Interviewer: The starting design is a 70-residue minibinder against eukaryotic 60S ribosomal protein L12.

Target: MAPKFDPNEIKIIYLRATGGEVGASSALAPKIGPLGLSPKKVGEDIAKATSQWKGLRVTVQLTIQNRQAAVSVVPSASSLVIKALKEPPRDRKKEKNIKHTGNITLDEVFDIARTMKSKSLAKELSGTVKEILGTAQSVGCTVDGQPPHDIIEGIDSGDVEVPEE

Starting design: SREMIREEVREFFEEMLHDVDRDDPGKMKEVRLEIRDVARHFIRMLSEDEGFNRRDVARVFYRRMHREFN

Here is the predicted structure of the unmutated complex.
Amino acid sequence: MAPKFDPNEIKIIYLRATGGEVGASSALAPKIGPLGLSPKKVGEDIAKATSQWKGLRVTVQLTIQNRQAAVSVVPSASSLVIKALKEPPRDRKKEKNIKHTGNITLDEVFDIARTMKSKSLAKELSGTVKEILGTAQSVGCTVDGQPPHDIIEGIDSGDVEVPEE
Amino acid sequence: SREMIREEVREFFEEMLHDVDRDDPGKMKEVRLEIRDVARHFIRMLSEDEGFNRRDVARVFYRRMHREFN
Repeated sequence: MAPKFDPNEIKIIYLRATGGEVGASSALAPKIGPLGLSPKKVGEDIAKATSQWKGLRVTVQLTIQNRQAAVSVVPSASSLVIKALKEPPRDRKKEKNIKHTGNITLDEVFDIARTMKSKSLAKELSGTVKEILGTAQSVGCTVDGQPPHDIIEGIDSGDVEVPEE
Repeated sequence: SREMIREEVREFFEEMLHDVDRDDPGKMKEVRLEIRDVARHFIRMLSEDEGFNRRDVARVFYRRMHREFN
């Protein structure tokens, strides 16, 4: 009989979830049942961990060790920008081609950049800020009522000041 | 091993894309941005927590990314 589990072995599983919802246990069970985890318990933990993201599709990481799972939301620039837009929850069955035409403030961009910078090798916040502005451009929203591209140009020219931290 | 890296990357992309309407350009754009943003996190976690070579993980990841979106 071979050992089934190494208590020091770490397994990482990623999945997408709708924030605050208990996910479909049938999709989760094949991935975690063999690892000795309860799909129901993990599904409840995912819903709890994603409560701040209600109605939004987010990436969740399961860190599995010794038959225990730690659940965390993986921050992404696109998810943080969309969350900052404060759009009402969407009925995904009824909506196609979701549009993000709102506005966020430059201060919100700085806060998102600070969140994203903590896990990167970026030397200066301004580089991360320009990445967030690029994400906002792709999402389709404005920043301080302007196209994000114009703010990027202002950062490059020195007309827009970015905090060092 | 490289083969184990390919399996981890395959599972990741399947999970990220399994419920996406490939005929909806807006949904495809949104998931592409999500995958781009998660890429560094995924590569770091596999190298640090599962012990895979970071450069090998990145190479396999971005090759798959190119195939899925180009």

How does it sit?

Designer: The structures and outcomes here are all computed, not measured by experiment. The binder's first helix lies along target Y14, L15 and R16. Its second runs from target H100 and S138, past S76 and S78, onto the strands carrying T59, V74 and Y14. Between the helices, binder D19 forms a salt bridge with target R57. This design is our baseline until a variant outranks it.

Interviewer: Binder R40, in the second helix, has no stable contact. Does R40->N improve binding?

Designer: No, predicted binding is neither better nor worse. Asparagine finds no steady partner either, so the baseline stands.

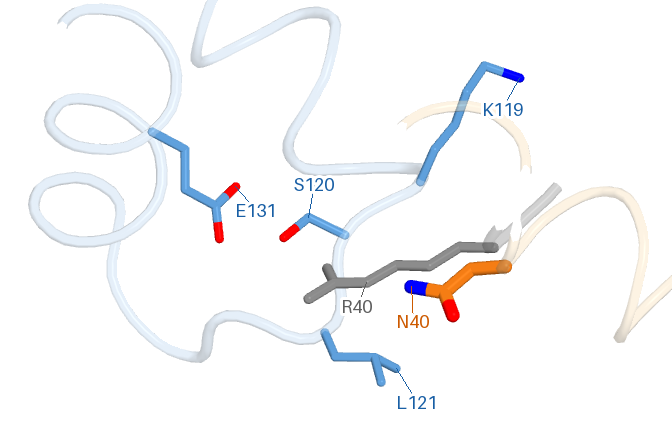
R40->N near target K119, L121 and E131, with the old side chain gray, the new one orange and target residues blue. Here and below, any dashes link polar atoms that lie close in one sampled model; the text goes by what most predictions agree on, which may be fewer bonds.

Interviewer: Binder E30 hydrogen-bonds to target H100, while R40 is free. Is E30->Y + R40->S beneficial, detrimental or neutral?

Designer: Neutral, as modelled. The tyrosine only grazes target S78 and the serine stays free, suggesting the H100 bond is dispensable here.

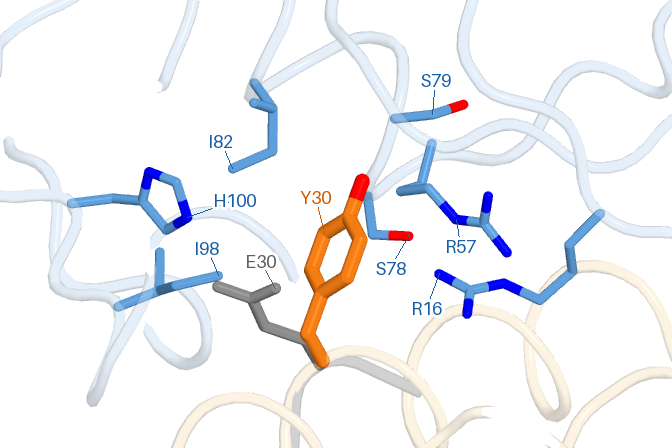
E30->Y among target R16, S78, I82 and H100.

Interviewer: Binder D37 hydrogen-bonds to the backbone of target A77 and S78 and to the S78 side chain. Binder V38 rests against target T59 and V74. Which way would D37->L + V38->R move binding?

Designer: Downward, by prediction, and no reliable pose emerges. Leucine cannot make those hydrogen bonds, and arginine may crowd the valine's site, but either substitution could be responsible.

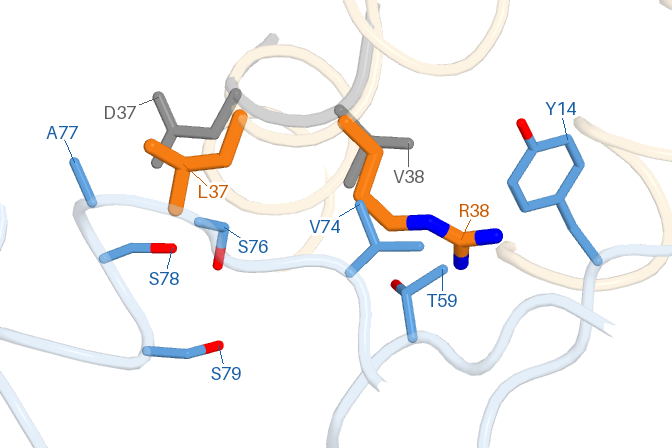
D37->L + V38->R laid onto the baseline's pose, beside target T59, V74, A77 and S78.

Interviewer: Assume D37->E + V38->G at those same contacts. Is binding predicted to drop?

Designer: Yes, it is predicted to drop, again with uncertain placement. Glutamate keeps the charge but may overreach, while glycine removes packing and can loosen a helix. Their effects cannot be separated.

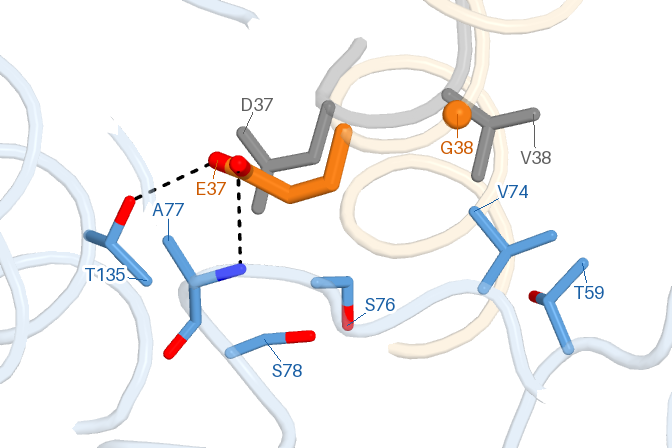
D37->E + V38->G beside target T59, V74, S76 and S78.

Interviewer: Further along, binder M45 brushes target Y14 and Q61. Is M45->I an improvement?

Designer: No, computed binding is about the same. Isoleucine settles against target I12, apparently exchanging one modest contact for another.

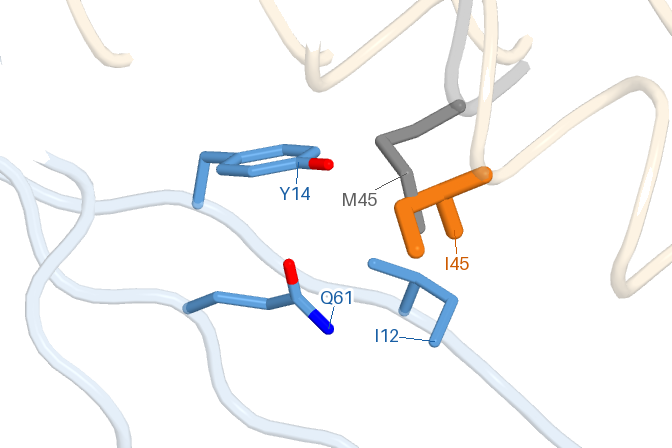
M45->I with target I12, Y14 and Q61.

Interviewer: Binder L33 lies against target S78 and S138, and binder D49 skims target I12. How would you label L33->R + D49->S?

Designer: Neutral in the predictions. Arginine hydrogen-bonds to target S138 and contacts V139, while serine still skims I12. Binder K29 loses its own bond to S138, so gain and loss may cancel.

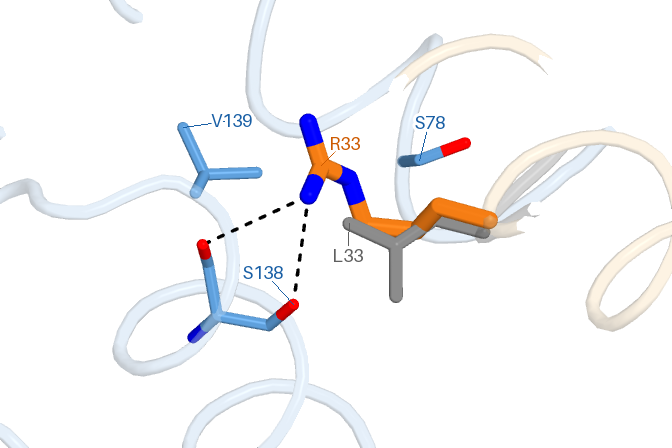
L33->R with target S78, S138 and V139.

Interviewer: Binder E50 hardly reaches target I10, K11 and I12. Where would E50->D take binding?

Designer: Probably nowhere; the prediction is flat. The shorter acid just grazes I10, and little seems to depend on its reach.

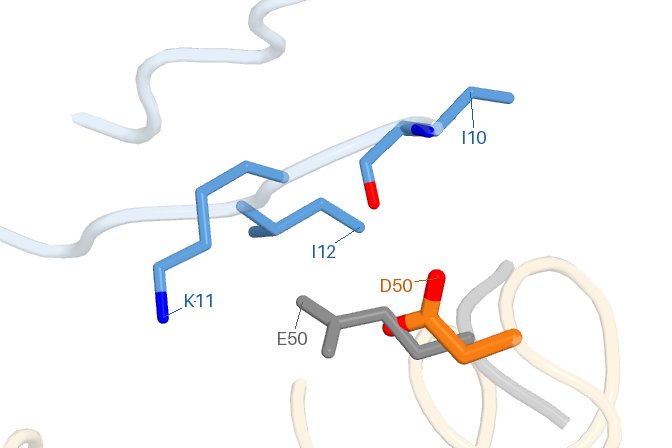
E50->D near target I10, K11 and I12.

Interviewer: Binder F12, in the first helix, leans on target Y14, while R40 has no steady partner. Would F12->L + R40->L lower binding?

Designer: Yes, a drop is predicted, with no dependable pose. Since position 40 tolerates other substitutions, I suspect the lost aromatic packing, though neither leucine is assessed alone.

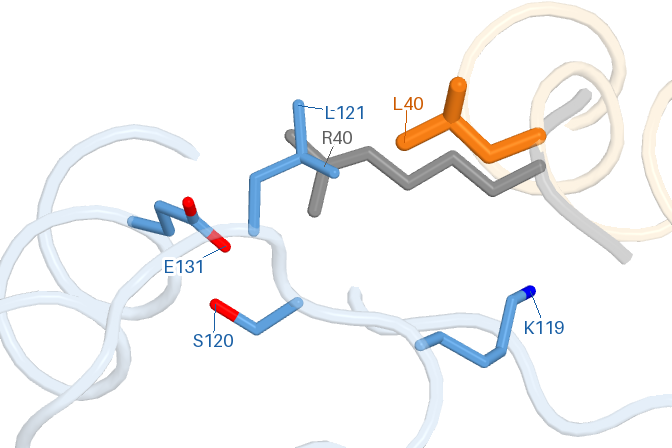
R40->L near target K119, L121 and E131.

Interviewer: Binder E15, also in the first helix, touches target L15, hydrogen-bonds to the R16 backbone and forms a salt bridge with K31. Does E15->G improve binding?

Designer: Yes, a large predicted improvement, and this becomes the baseline. Glycine makes a backbone-to-backbone hydrogen bond with target R16. Binder M16 gains packing against target T59, and binder H18 against target L15, while binder E11 replaces E8 in pairing with target K11. Removing the side chain probably lets the helix settle closer.

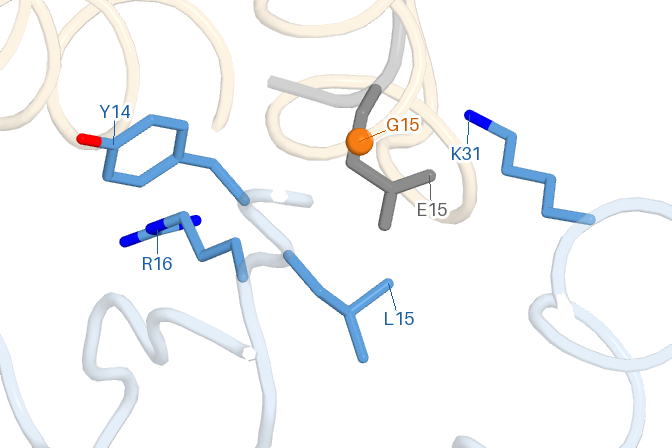
E15->G with target Y14, L15, R16 and K31.

Interviewer: Binder K27 and L46, toward opposite ends of the second helix, lack stable contacts. Which label fits K27->E + L46->M?

Designer: Beneficial, by prediction, so both carry forward. Glutamate pairs with target R57, while methionine has no steady partner. In the binder's loop, D21 gains a salt bridge to target K96, and D24 a hydrogen bond to the backbone of target N97. Charge reversal plausibly suits this basic patch, although the pair shares the credit.

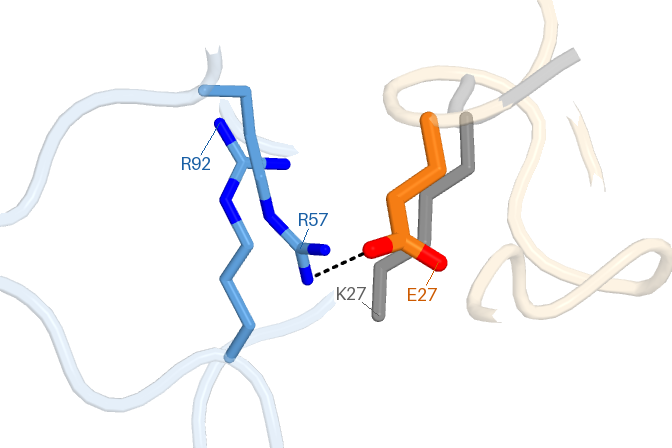
K27->E with target R57 and R92.

Interviewer: Besides that bond, binder D24 rests on target K96, and binder P25 on target N97. Which direction would binding take with D24->E + P25->T?

Designer: Sharply downward, the predictions say. Glutamate still meets K96 but loses the N97 bond, and threonine only brushes both. Binder G26 also lets go of N97, and binder D19 of target R57. The turn may need aspartate's short reach, proline's rigidity or both.

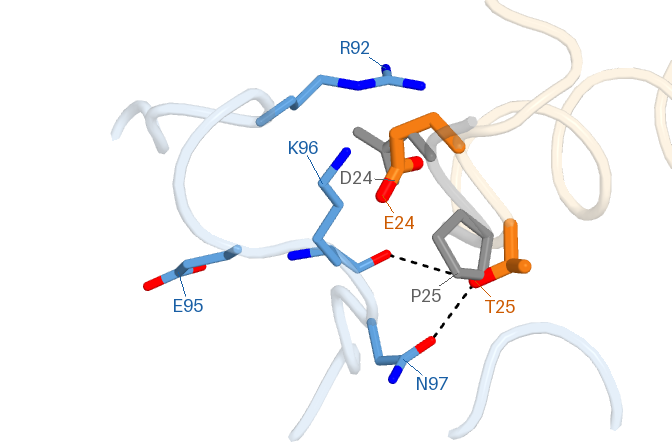
D24->E + P25->T beside target R92, K96 and N97.

Interviewer: Binder D24 holds target K96 and N97, and binder E27 pairs with target R57. With D24->S + E27->Q, is binding expected to fall?

Designer: Yes, it is expected to fall. Serine bonds to the K96 backbone instead, glutamine loses the salt bridge, and binder P25 and G26 release N97. A shifted turn or reduced negative charge could explain it.

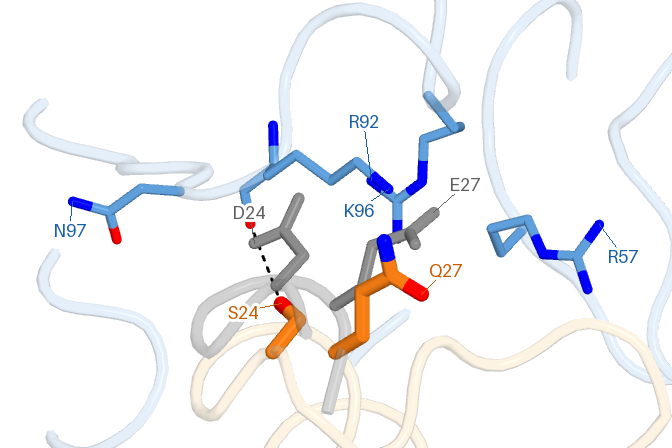
D24->S + E27->Q with target R57, R92, K96 and N97.

Interviewer: Binder E30 now pairs with target R16 and R92, touches I82 and bonds to H100. Is E30->D an improvement?

Designer: No, modelled binding holds level. Aspartate keeps H100 without the salt bridges, and binder E27 loses target R57. New contacts between binder K29 and target V139 may compensate.

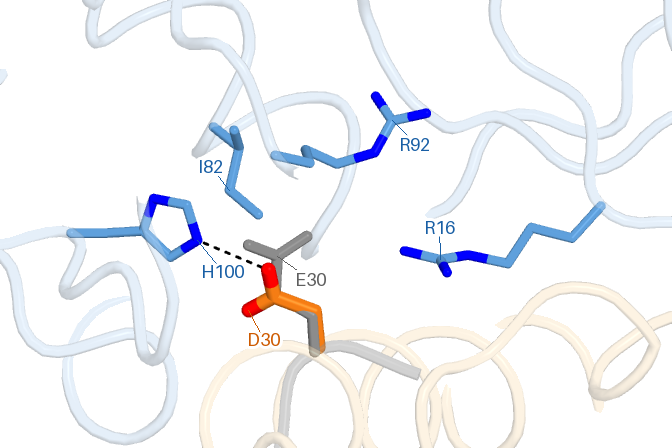
E30->D among target R16, I82, R92 and H100.

Interviewer: Back at binder D24, against target K96 and N97, is D24->L beneficial, detrimental or neutral?

Designer: Strongly detrimental in the predictions, with no trustworthy pose. This single substitution shows that position 24 matters. Together with the glutamate and serine variants, it suggests that the turn prefers a short, acidic hydrogen-bond acceptor.

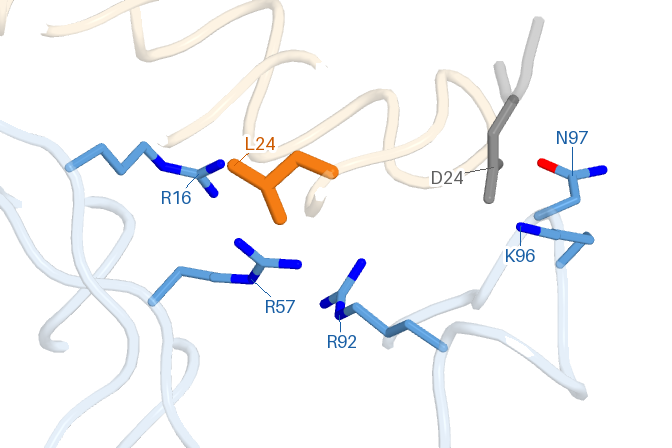
D24->L laid onto the baseline's pose, near target R92, K96 and N97.

Interviewer: Binder D49 now sits against target I12, while E50 skims target I10 through I12. Where would D49->V + E50->L move binding?

Designer: Upward, as computed, and both join the baseline. Valine packs against target I10 and I12, while leucine grazes I10. Nonpolar side chains probably suit these isoleucines better than acids do, though neither substitution is isolated. The gain comes despite binder E27 losing its bridge to target R57.

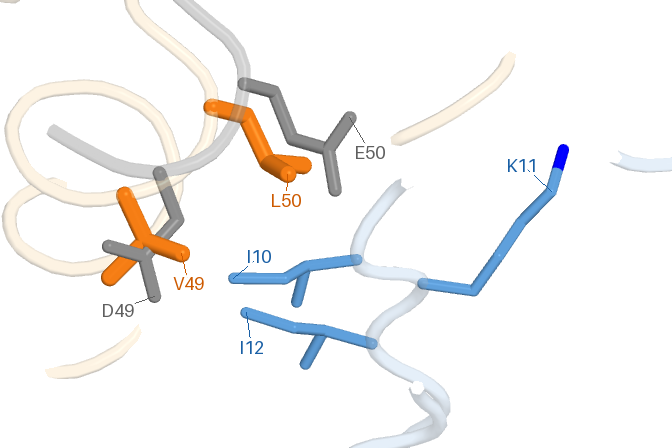
D49->V + E50->L with target I10, K11 and I12.

Interviewer: Binder R36 lightly touches target T135 and S138, and binder R40 now pairs with target E131. Would R36->M + R40->K reduce binding?

Designer: No, it is predicted to stay level. Methionine has no lasting contact, and lysine merely brushes target K119 and L121. The E131 bridge seems to add little.

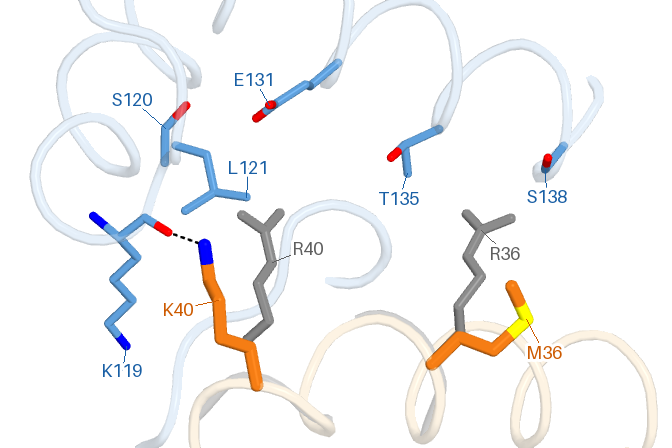
R36->M + R40->K near target K119, E131, T135 and S138.

Interviewer: Binder V31 lies against target R16, and R40 has that same bridge. Does V31->R + R40->E improve binding?

Designer: No, a large regression is predicted. The new arginine still touches target R16 but puts positive charge beside it and R57, while the glutamate is unpartnered. Binder E30 loses its R16 bridge, and binder E34 its bond to the backbone of target T59. Given position 40's tolerance, repulsion at 31 is the likelier cause.

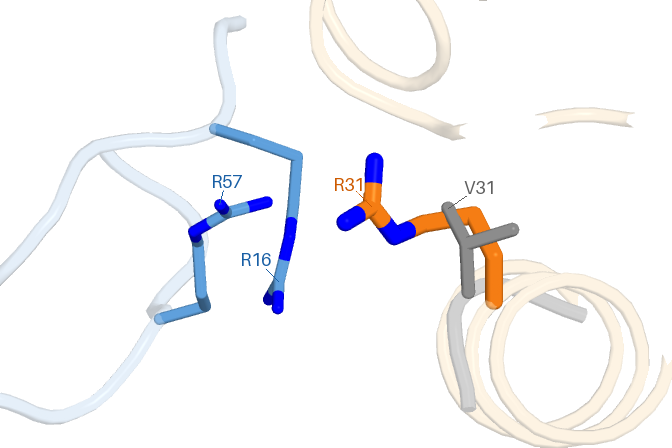
V31->R beside target R16 and R57.

Interviewer: Binder M45 now rests on target I12. What label does M45->E get?

Designer: Neutral, as predicted. Glutamate hydrogen-bonds to target Q61, perhaps making up for the lost packing.

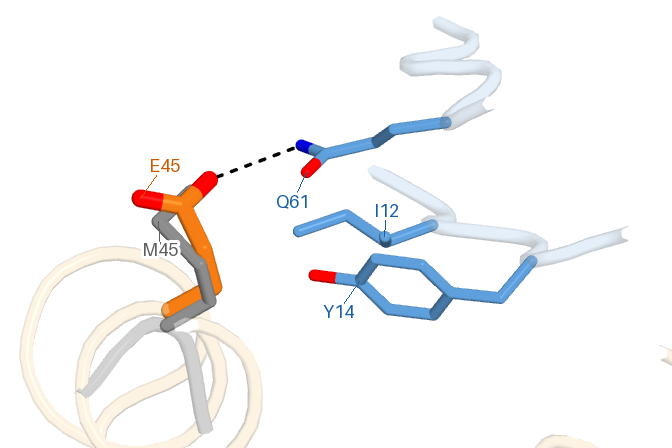
M45->E with target I12, Y14 and Q61.

Interviewer: Binder E11 now just grazes target K31, and binder V38 still meets target T59 and V74. Which way would E11->D + V38->L send binding?

Designer: Probably neither way; computed binding stays flat. Aspartate still grazes K31, and leucine keeps both contacts and adds target S76. Binder E34 trades hydrogen bonds with target S76 and S78 for a bridge to R16, possibly an even exchange.

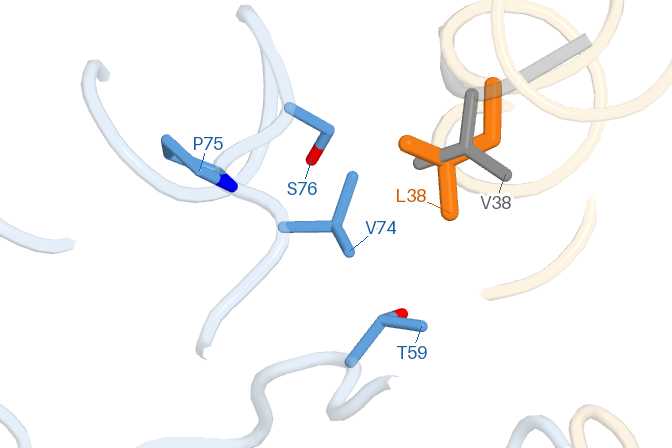
V38->L among target T59, V74, P75 and S76.

Interviewer: Which design ranks best overall?

Designer: The one carrying E15->G + K27->E + L46->M + D49->V + E50->L. It is predicted to bind far better than the start, with a confidently modelled interface.

Its sequence: SREMIREEVREFFEGMLHDVDRDDPGEMKEVRLEIRDVARHFIRMMSEVLGFNRRDVARVFYRRMHREFN

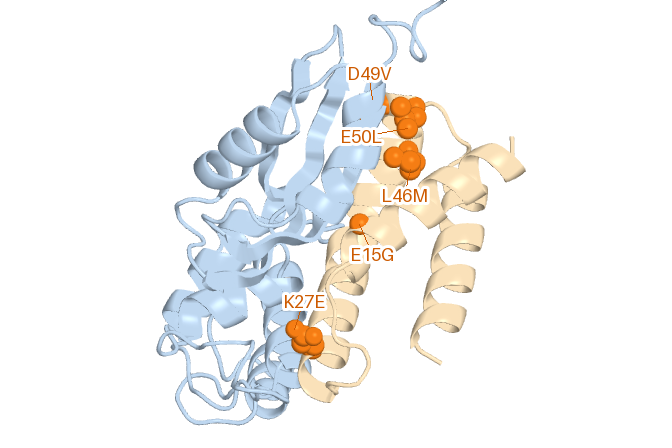
The whole final complex, with the target pale blue, the binder pale orange and side chains that differ from the start as orange spheres.

Interviewer: What does this target want from a binder?

Designer: The predictions favor glycine at binder position 15, allowing backbone pairing with target R16, and an acidic region around binder D24 and P25 facing target R57, K96 and N97. They favor nonpolar side chains near target I10 and I12, where binder M46 and V49 end up packing.

On the evidence of paired substitutions, they also favor keeping the binder's aromatic F12 against target Y14, its short acid D37 at target S78, and valine or leucine at 38 against target T59 and V74. Binder E34 and H41 add hydrogen bonds, but are never varied.

Binder positions 30, 33, 36, 40 and 45 look tolerant. The predictions argue against positive charge at 31, a longer or uncharged residue at 24, and disturbing the hydrogen bonds at 37 together with the nonpolar packing at 38.